# Predicted effects of residue replacements in a minibinder against a bacterial histidine kinase

## Target and binding site

The target was a histidine kinase from a Caldilineaceae bacterium, possibly only one domain of it. Histidine kinases are signalling proteins that pass on a phosphate group taken up by one of their own histidines. The binder was a minibinder of 63 residues. All structures, and all changes in binding, were computed; nothing was measured.

Target sequence: MSADVTCAASGLSVPLLFALKLDVDDFQREWSRCNLLANYAGEYIAYQYTQRERAENLISTITNEFLEAVIAVAPSGTWLSLRYQQIAGDLSIEAEHDVSANIRTVYLNFLNALKREESRQHYFELLVAEEPAATKFNQLGLMMLMHDFNVQFITEFSAEGGRLKIQLLTQIEALIT

Starting binder sequence: LEGALKTLLLILGPNSEYVIVVDKRSPAYREFVEELERDPRLDVTIEENEEIIVAHIKFKPSQ

The two are predicted to dock like this:
């Protein structure tokens, strides 16, 4: 069921905007594809907003940071499922993917810690550090999304399947105003 | 949506899949679906009801 992008019109929820099933290898071979997908998402979704250009730029920025973080922890040879939805005034971006076994525990612990109140102080400490922290994945990008763009993350990891579902929620209109 | 088809073709791989949901009242999105249907590289399957169109897009098999 993971990575299933198929929807029947009679059963489809109106909130879905679009969904993609993507080969992680394509993005790991050419990281610029993250920016291309981000620009596409921005252009496609911005038609939903009165301030189209501002919405496009915000959605593109958010998508690019999110995709870079997701691709960085996904193993080669696996699929990424990506879903964009409009839910009660929120833009929802949901990714479902495998997580590389060698970083899985550290990454999941980071995601849990990211949602705690102390993460804002940690974010500020990383921003002012003279030496960038060496990390196995994009900590700064995810923290920026949460603390600068007021993004919420909802995560669910299936230990049996080894798949992470990570959902990003944001109110684009609030960021514009 | 100018340029969106070109960008989409660059990000999709041969085994990738794409699904969009279009409100039938939106001319820009409906026109985009028609552009997708005209592309000879794409296999587009349409499902619809009174309010929406669901388009399933993938590359045609290389044959």
């Amino acid at each position: 069921m993971s990575a299933d992008v198929t929807c029947a019109a009679s059963g489809l929820s109106v909130p879905l905007l679009f969904a993609l099933k993507l080969d992680v290898d394509d993005f790991q071979r050419e990281w610029s594809r993250c920016n291309l997908l981000a620009n596409y998402a921005g252009e496609y979704i911005a038609y939903q907003y009165t301030q189209r250009e501002r919405a496009e730029n915000l959605i593109s920025t958010i998508t690019n940071e999110f995709l870079e973080a997701v691709i960085a922890v996904a193993p080669s040879g696996t699929w990424l499922s990506l879903r964009y939805q409009q839910i009660a005034g929120d833009l929802s971006i949901e990714a479902e993917h495998d997580v590389s076994a060698n970083i899985r525990t550290v990454y999941l612990n980071f995601l849990n810690a990211l949602k705690r109140e102390e993460s804002r102080q940690h974010y500020f400490e990383l921003l002012v550090a003279e030496e960038p922290a060496a990390t196995k994945f994009n900590q700064l990008g995810l923290m920026m999304l949460m603390h600068d763009f007021n993004v919420q993350f909802i995560t669910e990891f299936s230990a049996e399947g080894g798949r992470l579902k990570i959902q990003l929620l944001t109110q684009i209109e609030a960021l514009i105003t | 949506l100018e340029g969106a088809l070109k960008t989409l073709l660059l990000i999709l791989g041969p085994n990738s899949e794409y699904v969009i949901v279009v409100d039938k009242r939106s001319p820009a999105y409906r026109e985009f679906v028609e552009e997708l249907e005209r592309d000879p590289r794409l296999d587009v399957t349409i499902e619809e009801n009174e309010e929406i169109i669901v388009a399933h897009i993938k590359f045609k098999p290389s044959q």

The site combined a target strand, Leu17 to Asp23, with helical residues running from Asp26 to Gln48. Its surface was largely nonpolar and aromatic, with Leu36, Leu37, Tyr40 and Tyr44 prominent, but it also carried charges at Lys21, Asp23, Arg33 and Glu43. The binder's first strand (residues 17 to 21) paired with the target strand, while its two helices lay against the target's helical residues. Each variant below was compared with the running best, which at the outset was the starting design.

## 1. Leu1 to Ile

The replacement was Leu1 to Ile, and predicted binding was weaker. Leu1, in the loop at the binder's start, had lain against the target's Glu43, Tyr44 and Tyr47, and its backbone hydrogen-bonded to Tyr47. Ile1 kept only a slight contact with Tyr47. Both side chains are nonpolar and equal in size, so the difference in branching may have mattered. The starting design stayed the running best.

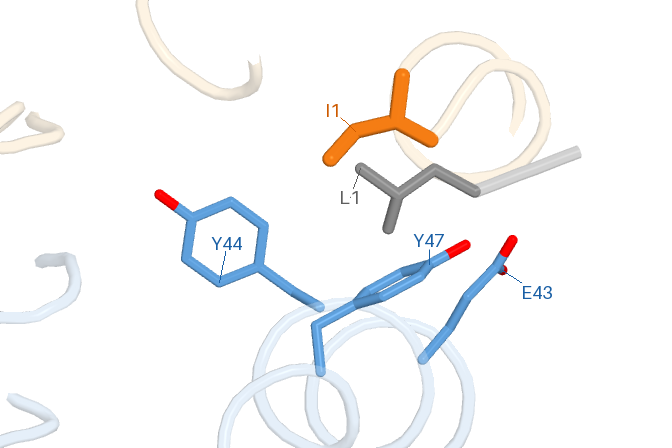
Leu1 to Ile, with the old side chain in gray, the new one in orange and target residues Glu43, Tyr44 and Tyr47 in blue. Each close-up shows one of several predicted models, with close polar atoms joined by dashes; some don't hold up in repeat predictions, and the text doesn't count them.

## 2. Leu10 to Glu

The replacement was Leu10 to Glu, in the binder's first helix. Computed binding went down. Leu10 had made only light contact with the target's Arg33 and Leu36, and Glu10 did no more. The binder shifted, however, and its Tyr18 lost contact with target Phe18 and Tyr40, including a hydrogen bond to Tyr40. Those losses probably account for the result. The starting design was retained.

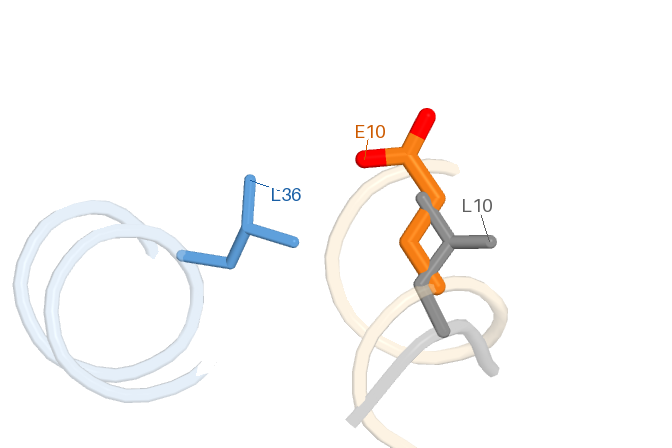
Leu10 to Glu, shown near target residue Leu36.

## 3. Glu48 to Ile

The replacement was Glu48 to Ile, in the binder's second strand, and the modelled interaction was essentially unchanged. Glu48 had only grazed the target's Ala9, and Ile48 made no lasting contact. Elsewhere, binder Ala4 gained contact with target Glu43, including a backbone hydrogen bond. The side chain at position 48 probably contributed little to begin with. The replacement was not carried forward.

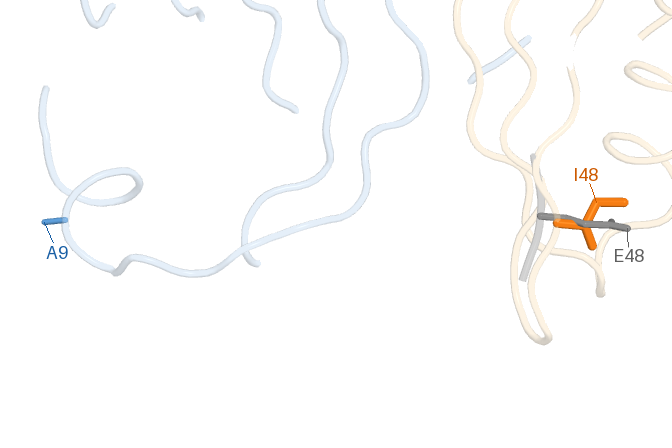
Glu48 to Ile, shown near target residue Ala9.

## 4. Glu2 to Trp

The replacement was Glu2 to Trp, at the start of the first helix, and it was expected to reduce affinity greatly. Glu2 had formed a backbone hydrogen bond to the target's Glu43; Trp2 found no stable partner. The binder moved: Leu5 now met target Tyr40 and Leu8 met Leu37, while Ala4 and Ile11 both lost Tyr40. The bulk of tryptophan was probably hard to accommodate here. The starting design remained the running best.

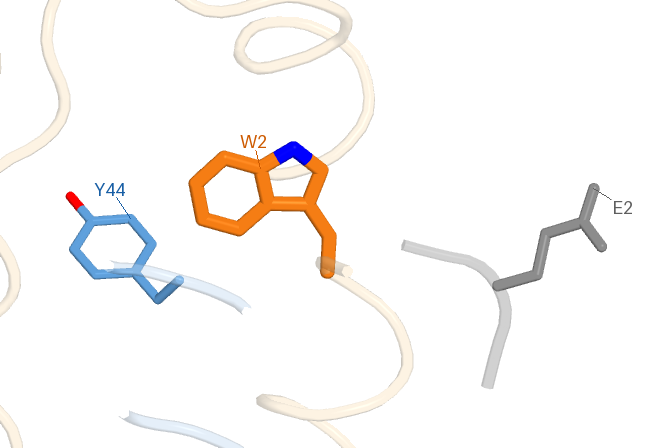
Glu2 to Trp, with the old binder laid onto the new pose, near target residue Tyr44.

## 5. Glu17 to Tyr

The replacement was Glu17 to Tyr, in the binder's first strand. Its predicted effect was negative. The backbone pairing with target Lys21 survived, but the side-chain contacts with Val5 and Lys21 did not. Binder Ile11 also lost target Tyr40, and binder Tyr29 lost Tyr47. A likely reason is that tyrosine lacks the negative charge that suits a neighboring lysine. Glu17 was kept.

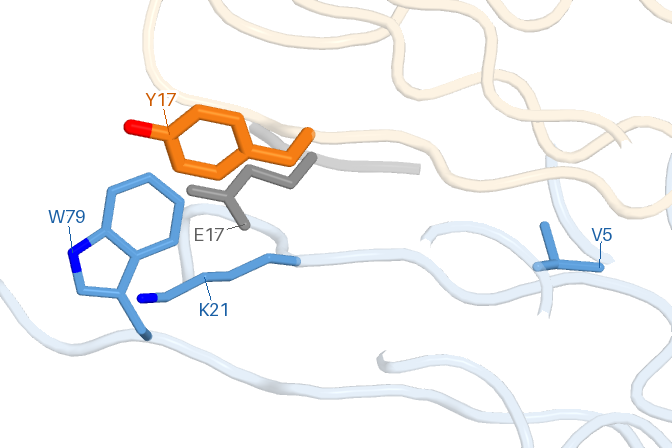
Glu17 to Tyr, shown with target residues Val5, Lys21 and Trp79.

## 6. Leu10 to Phe

The replacement was Leu10 to Phe, at the helix position tested earlier with glutamate. The modelled interaction got much weaker. Phe10 lost even the light contact leucine had made with the target's Arg33 and Leu36. The pose shifted, and binder Ile11 exchanged Leu37 and Tyr40 for Arg33, while binder Tyr18 left target Phe18. The larger ring may not have fitted at this position. Leu10 stayed in the running best.

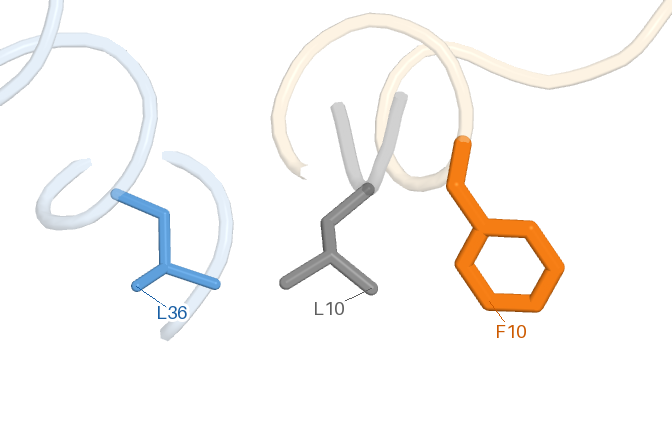
Leu10 to Phe, shown near target residue Leu36.

## 7. Leu1 to Val, Leu8 to Phe, Asn15 to Met and Val21 to Phe

Four replacements were made together: Leu1 to Val, Leu8 to Phe, Asn15 to Met and Val21 to Phe. Predicted binding was far weaker. In the starting design, these residues had respectively met the target's Tyr44 region, Tyr40, Trp79, and Leu12 with Leu16. The variant's modelled placement was too uncertain to say what replaced those contacts, and the harm cannot be assigned to any one change. None was carried forward.

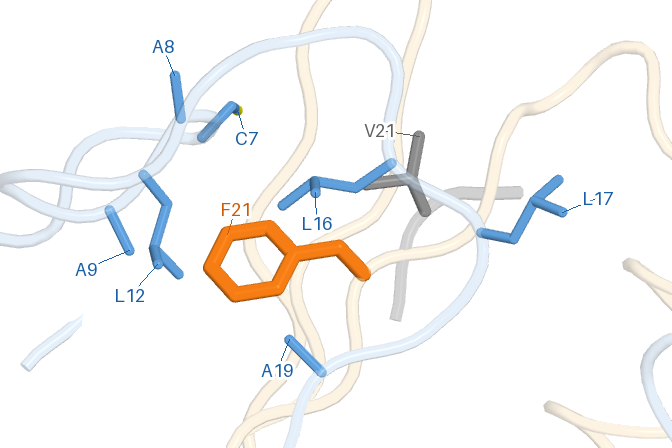
Val21 to Phe, shown with target residues Cys7, Ala8, Ala9, Leu12, Leu16, Leu17 and Ala19.

## 8. Leu12 to Met

The replacement was Leu12 to Met, in the loop after the first helix, and computed binding stayed about level. Leu12 had only brushed the target's Leu20 and Leu22, and Met12 made no lasting contact. Exchanging one flexible nonpolar side chain for another probably changed little at so loose a contact. The starting design was still the running best.

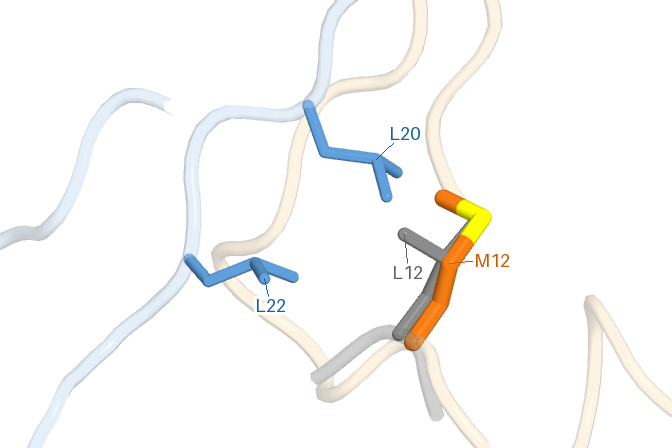
Leu12 to Met, shown with target residues Leu20 and Leu22.

## 9. Ser16 to Asp

The replacement was Ser16 to Asp, in the loop leading into the first strand. Predicted binding was stronger. Ser16 had touched the target's Lys21, Leu22, Asp23 and Trp79 only lightly. Asp16 settled against Leu22, and its side chain hydrogen-bonded to the backbone of Asp23. That new bond probably outweighed an unfavorable feature, the closeness of target Asp26, which carries the same negative charge. Asp16 was carried forward, making this variant the running best.

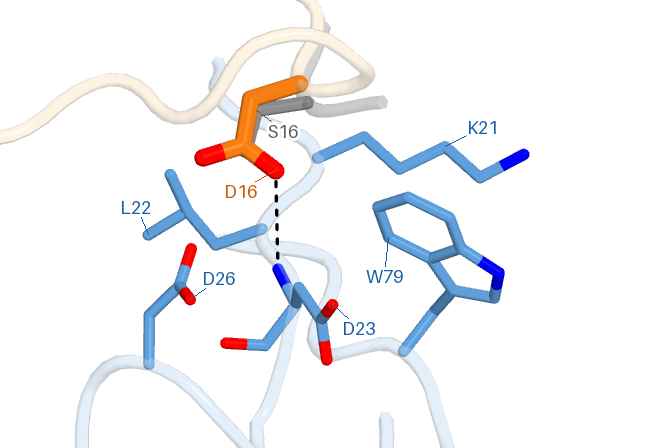
Ser16 to Asp, shown with target residues Lys21, Leu22, Asp23, Asp26 and Trp79.

## 10. Tyr29 to Lys

The replacement was Tyr29 to Lys, in the binder's second helix, and it was expected to reduce affinity. Lys29 preserved much of the old arrangement: its side chain still hydrogen-bonded to the backbone of target Tyr44 and lay against Tyr44 and Tyr47. It lost the hydrogen bond to target Gln48. Lysine also lacks the aromatic ring that suits these tyrosines, which may have added to the cost. The running best kept Tyr29.

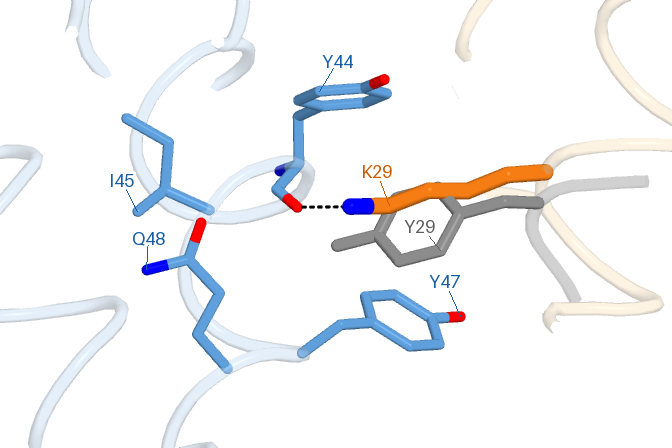
Tyr29 to Lys, shown with target residues Tyr44, Ile45, Tyr47 and Gln48.

## 11. Leu10 to Ala, Ile11 to Ala, Asn15 to Arg and Ile20 to Thr

Four replacements were combined: Leu10 to Ala, Ile11 to Ala, Asn15 to Arg and Ile20 to Thr. The predicted effect was positive. Ala11 kept its backbone hydrogen bond to target Arg33 and its contact with Leu36 and Leu37, but gave up Tyr40. Arg15 stayed against Trp79 and added a salt bridge with Asp23, as its positive charge would allow. Thr20 gained hydrogen bonds to the backbone of Leu17 and to Tyr44. Ala10 touched the target only lightly. The separate contributions were not isolated. All four changes joined Asp16 in the new running best.

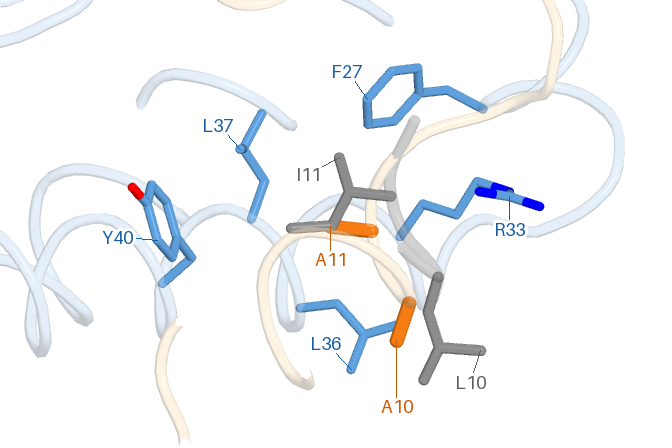
Leu10 to Ala and Ile11 to Ala, shown with target residues Phe27, Arg33, Leu36, Leu37 and Tyr40.

## 12. Arg41 to Asp

The replacement was Arg41 to Asp, in a binder loop, and computed binding went down sharply. Neither side chain had a stable target contact. Elsewhere, binder Thr7 lost target Asn39 and its hydrogen bond to Glu43, though it gained Leu36. These distant changes do not clearly explain so large an effect from position 41. Arg41 was retained.

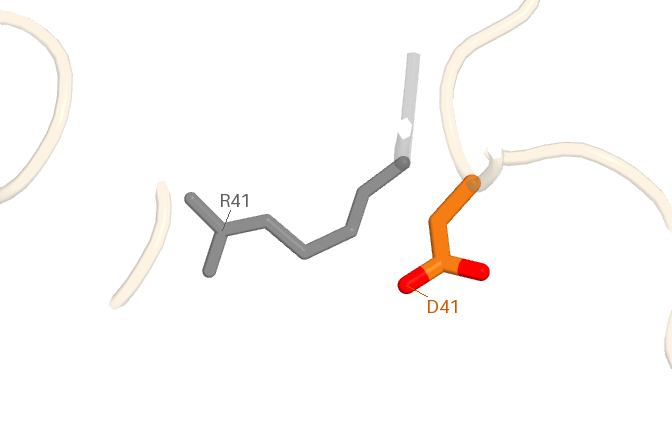
Arg41 to Asp, with no target residue close enough to be drawn.

## 13. Ala4 to Lys, Ala11 to Phe, Pro14 to Lys and Asp16 to Trp

This variant combined Ala4 to Lys, Ala11 to Phe, Pro14 to Lys and Asp16 to Trp. The modelled interaction became far weaker. Lys4 did gain salt bridges with the target's Glu43 and Glu56. Phe11, however, lost the backbone hydrogen bond to Arg33 and the contact with Leu37, and Trp16 lost the bond to the backbone of Asp23. Lys14 made no stable contact. The new charge pairs evidently did not offset the rest, but the damage cannot be divided among the four. The running best was unchanged.

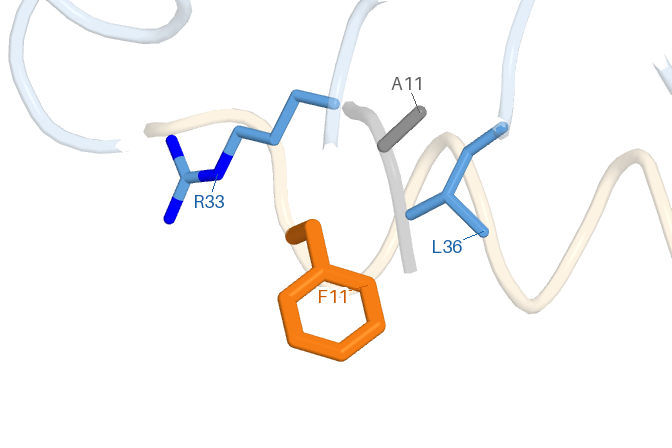
Ala11 to Phe, with the old binder laid onto the new pose, near target residues Arg33 and Leu36.

## 14. Ala4 to Ile, Ala11 to Gly, Tyr18 to Phe and Glu51 to Leu

The replacements were Ala4 to Ile, Ala11 to Gly, Tyr18 to Phe and Glu51 to Leu. Together they were predicted to weaken binding. Ile4 widened its contact to target Tyr40, Glu43 and Tyr44, whereas Gly11 kept only light contacts. Phe18 still lay against target Phe18, Leu20 and Tyr40 but, without tyrosine's hydroxyl, lost the hydrogen bond to Tyr40. That loss is a plausible contributor, not an isolated cause. Position 51 had no stable target contact before or after. None of the changes was kept.

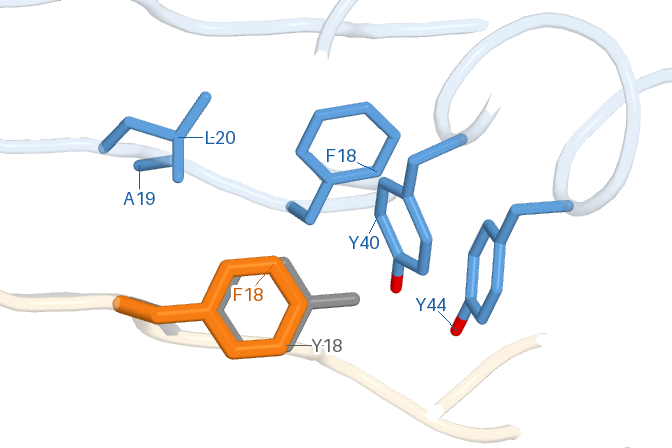
Tyr18 to Phe, shown with target residues Phe18, Ala19, Leu20, Tyr40 and Tyr44.

## 15. Phe32 to Val

The replacement was Phe32 to Val, in the second helix, and it was expected to reduce affinity severely. Phe32 had rested against the target's Tyr40 and Tyr44; Val32 held neither. Hydrogen bonds from binder Thr7 to target Glu43 and from binder Thr20 to the backbone of Leu17 also disappeared. Valine is smaller and has no ring, so it probably could not fill the same space between binder and target. Phe32 stayed.

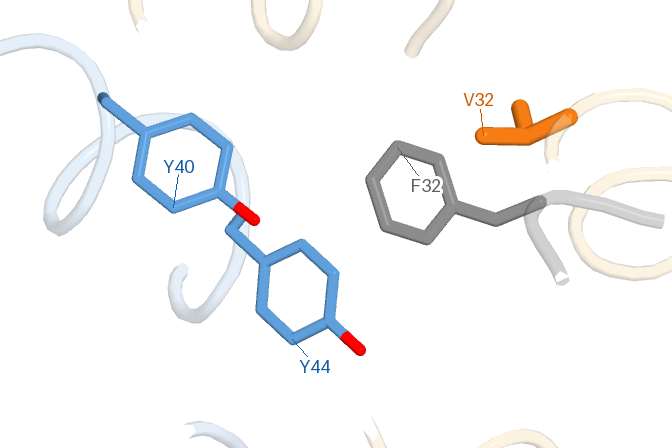
Phe32 to Val, shown with target residues Tyr40 and Tyr44.

## 16. Thr7 to Asn

The replacement was Thr7 to Asn, in the first helix. Predicted binding was stronger, although position 7 itself lost contacts. Thr7 had met the target's Asn39, Tyr40 and Glu43 and hydrogen-bonded to Glu43; Asn7 kept only Tyr40. Elsewhere, binder Leu1 gained contact with Glu43, and binder Val19 with Ala19. The contacts do not clearly explain the gain. Asn7 was carried forward into a new running best.

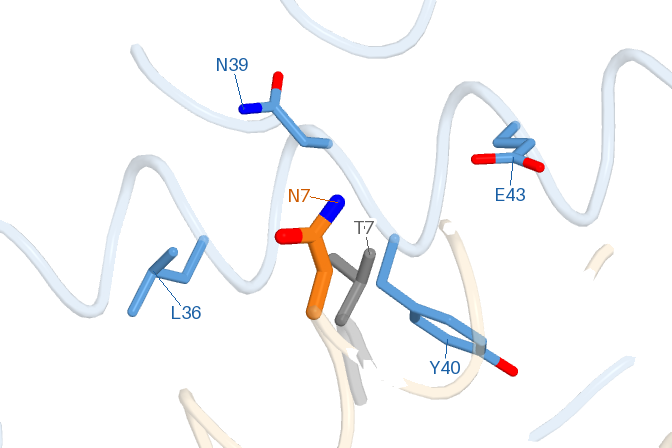
Thr7 to Asn, shown with target residues Leu36, Asn39, Tyr40 and Glu43.

## 17. Glu2 to Asp, Ala11 to Ser, Phe32 to Trp and His56 to Arg

The four replacements were Glu2 to Asp, Ala11 to Ser, Phe32 to Trp and His56 to Arg. Computed binding went down. Ser11 and Trp32 reproduced the main contacts of the residues they replaced, Asp2 lost a light contact with target Glu43, and Arg56 reached the target only faintly. Binder Asn7 gained a hydrogen bond to Glu43 while Leu1 lost contact with it. These mixed changes leave the decline largely unexplained. The running best stood.

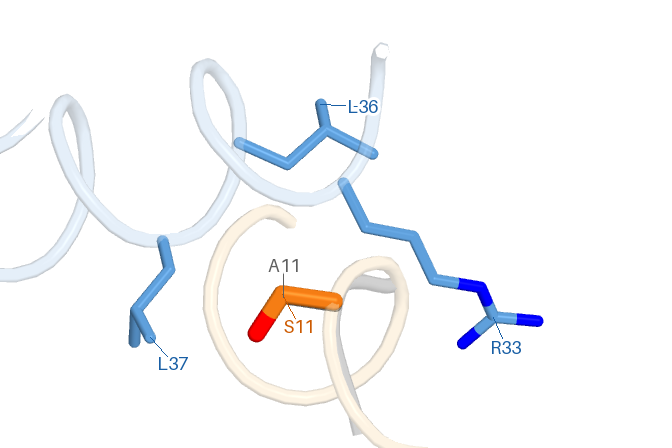
Ala11 to Ser, shown with target residues Arg33, Leu36 and Leu37.

## 18. Ala11 to Ile, Arg15 to Asn, Thr20 to Val and Tyr29 to Gln

The replacements were Ala11 to Ile, Arg15 to Asn, Thr20 to Val and Tyr29 to Gln. The predicted effect was strongly negative. Ile11 kept alanine's contacts and added Arg33. Asn15, which is uncharged, lost the salt bridge with target Asp23 and the contact with Trp79. Val20 lost its hydrogen bonds to Leu17 and Tyr44, and Gln29 retained only a faint touch on Tyr44. Several polar links therefore vanished together, probably at a combined cost. None of the four was adopted.

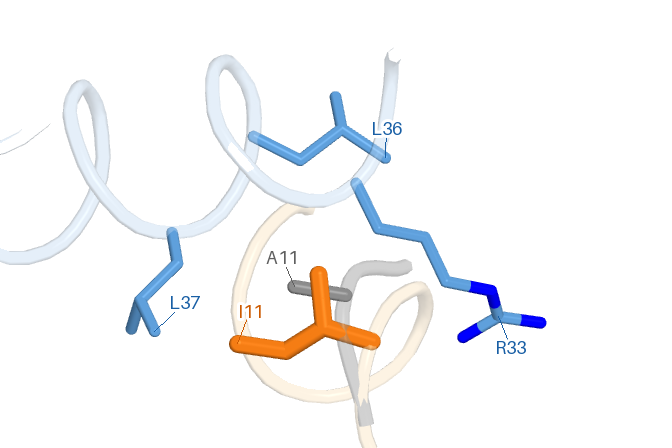
Ala11 to Ile, shown with target residues Arg33, Leu36 and Leu37.

## Overall best design

The best design was the variant that introduced Asn7. It also carried Ala10, Ala11, Arg15, Asp16 and Thr20, and its predicted binding was far stronger than that of the starting design.

Final binder sequence: LEGALKNLLAALGPRDEYVTVVDKRSPAYREFVEELERDPRLDVTIEENEEIIVAHIKFKPSQ

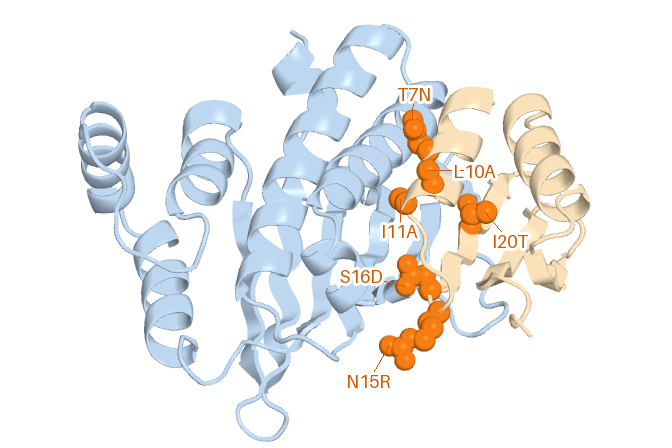
The whole final complex, with the target in pale blue, the binder in pale orange and the side chains that differ from the start as orange spheres.

## What this target wants from a binder

The predictions favor a binder strand that pairs with target residues Leu17 to Lys21, flanked by side chains matched to their neighbors. At position 16, aspartate is supported by a single replacement, with a hydrogen bond to the backbone of Asp23. Arginine at 15, facing Asp23 and Trp79, and threonine at 20, near Leu17 and Tyr44, look favorable, but both were tested only in combinations. Glutamate at 17 suits Lys21 better than tyrosine does.

Against the target's Tyr40, Tyr44 and Tyr47, the predictions favor aromatic residues at 29 and 32: lysine at 29 and valine at 32 were each worse alone. Tyrosine at 18 also appears useful, though its loss was tested only alongside other changes. Leucine at 1 is preferred to isoleucine.

In the first helix, compact residues look best where it faces Arg33 and Leu36. Alanine at 10 and 11 came with a gain, while phenylalanine at 10 was harmful alone; the larger residues tried at 11 were tested only in losing combinations. Asparagine at 7 is favored without a clear contact-based reason. Tryptophan at 2 is best avoided, and so is aspartate at 41, although that position does not touch the target.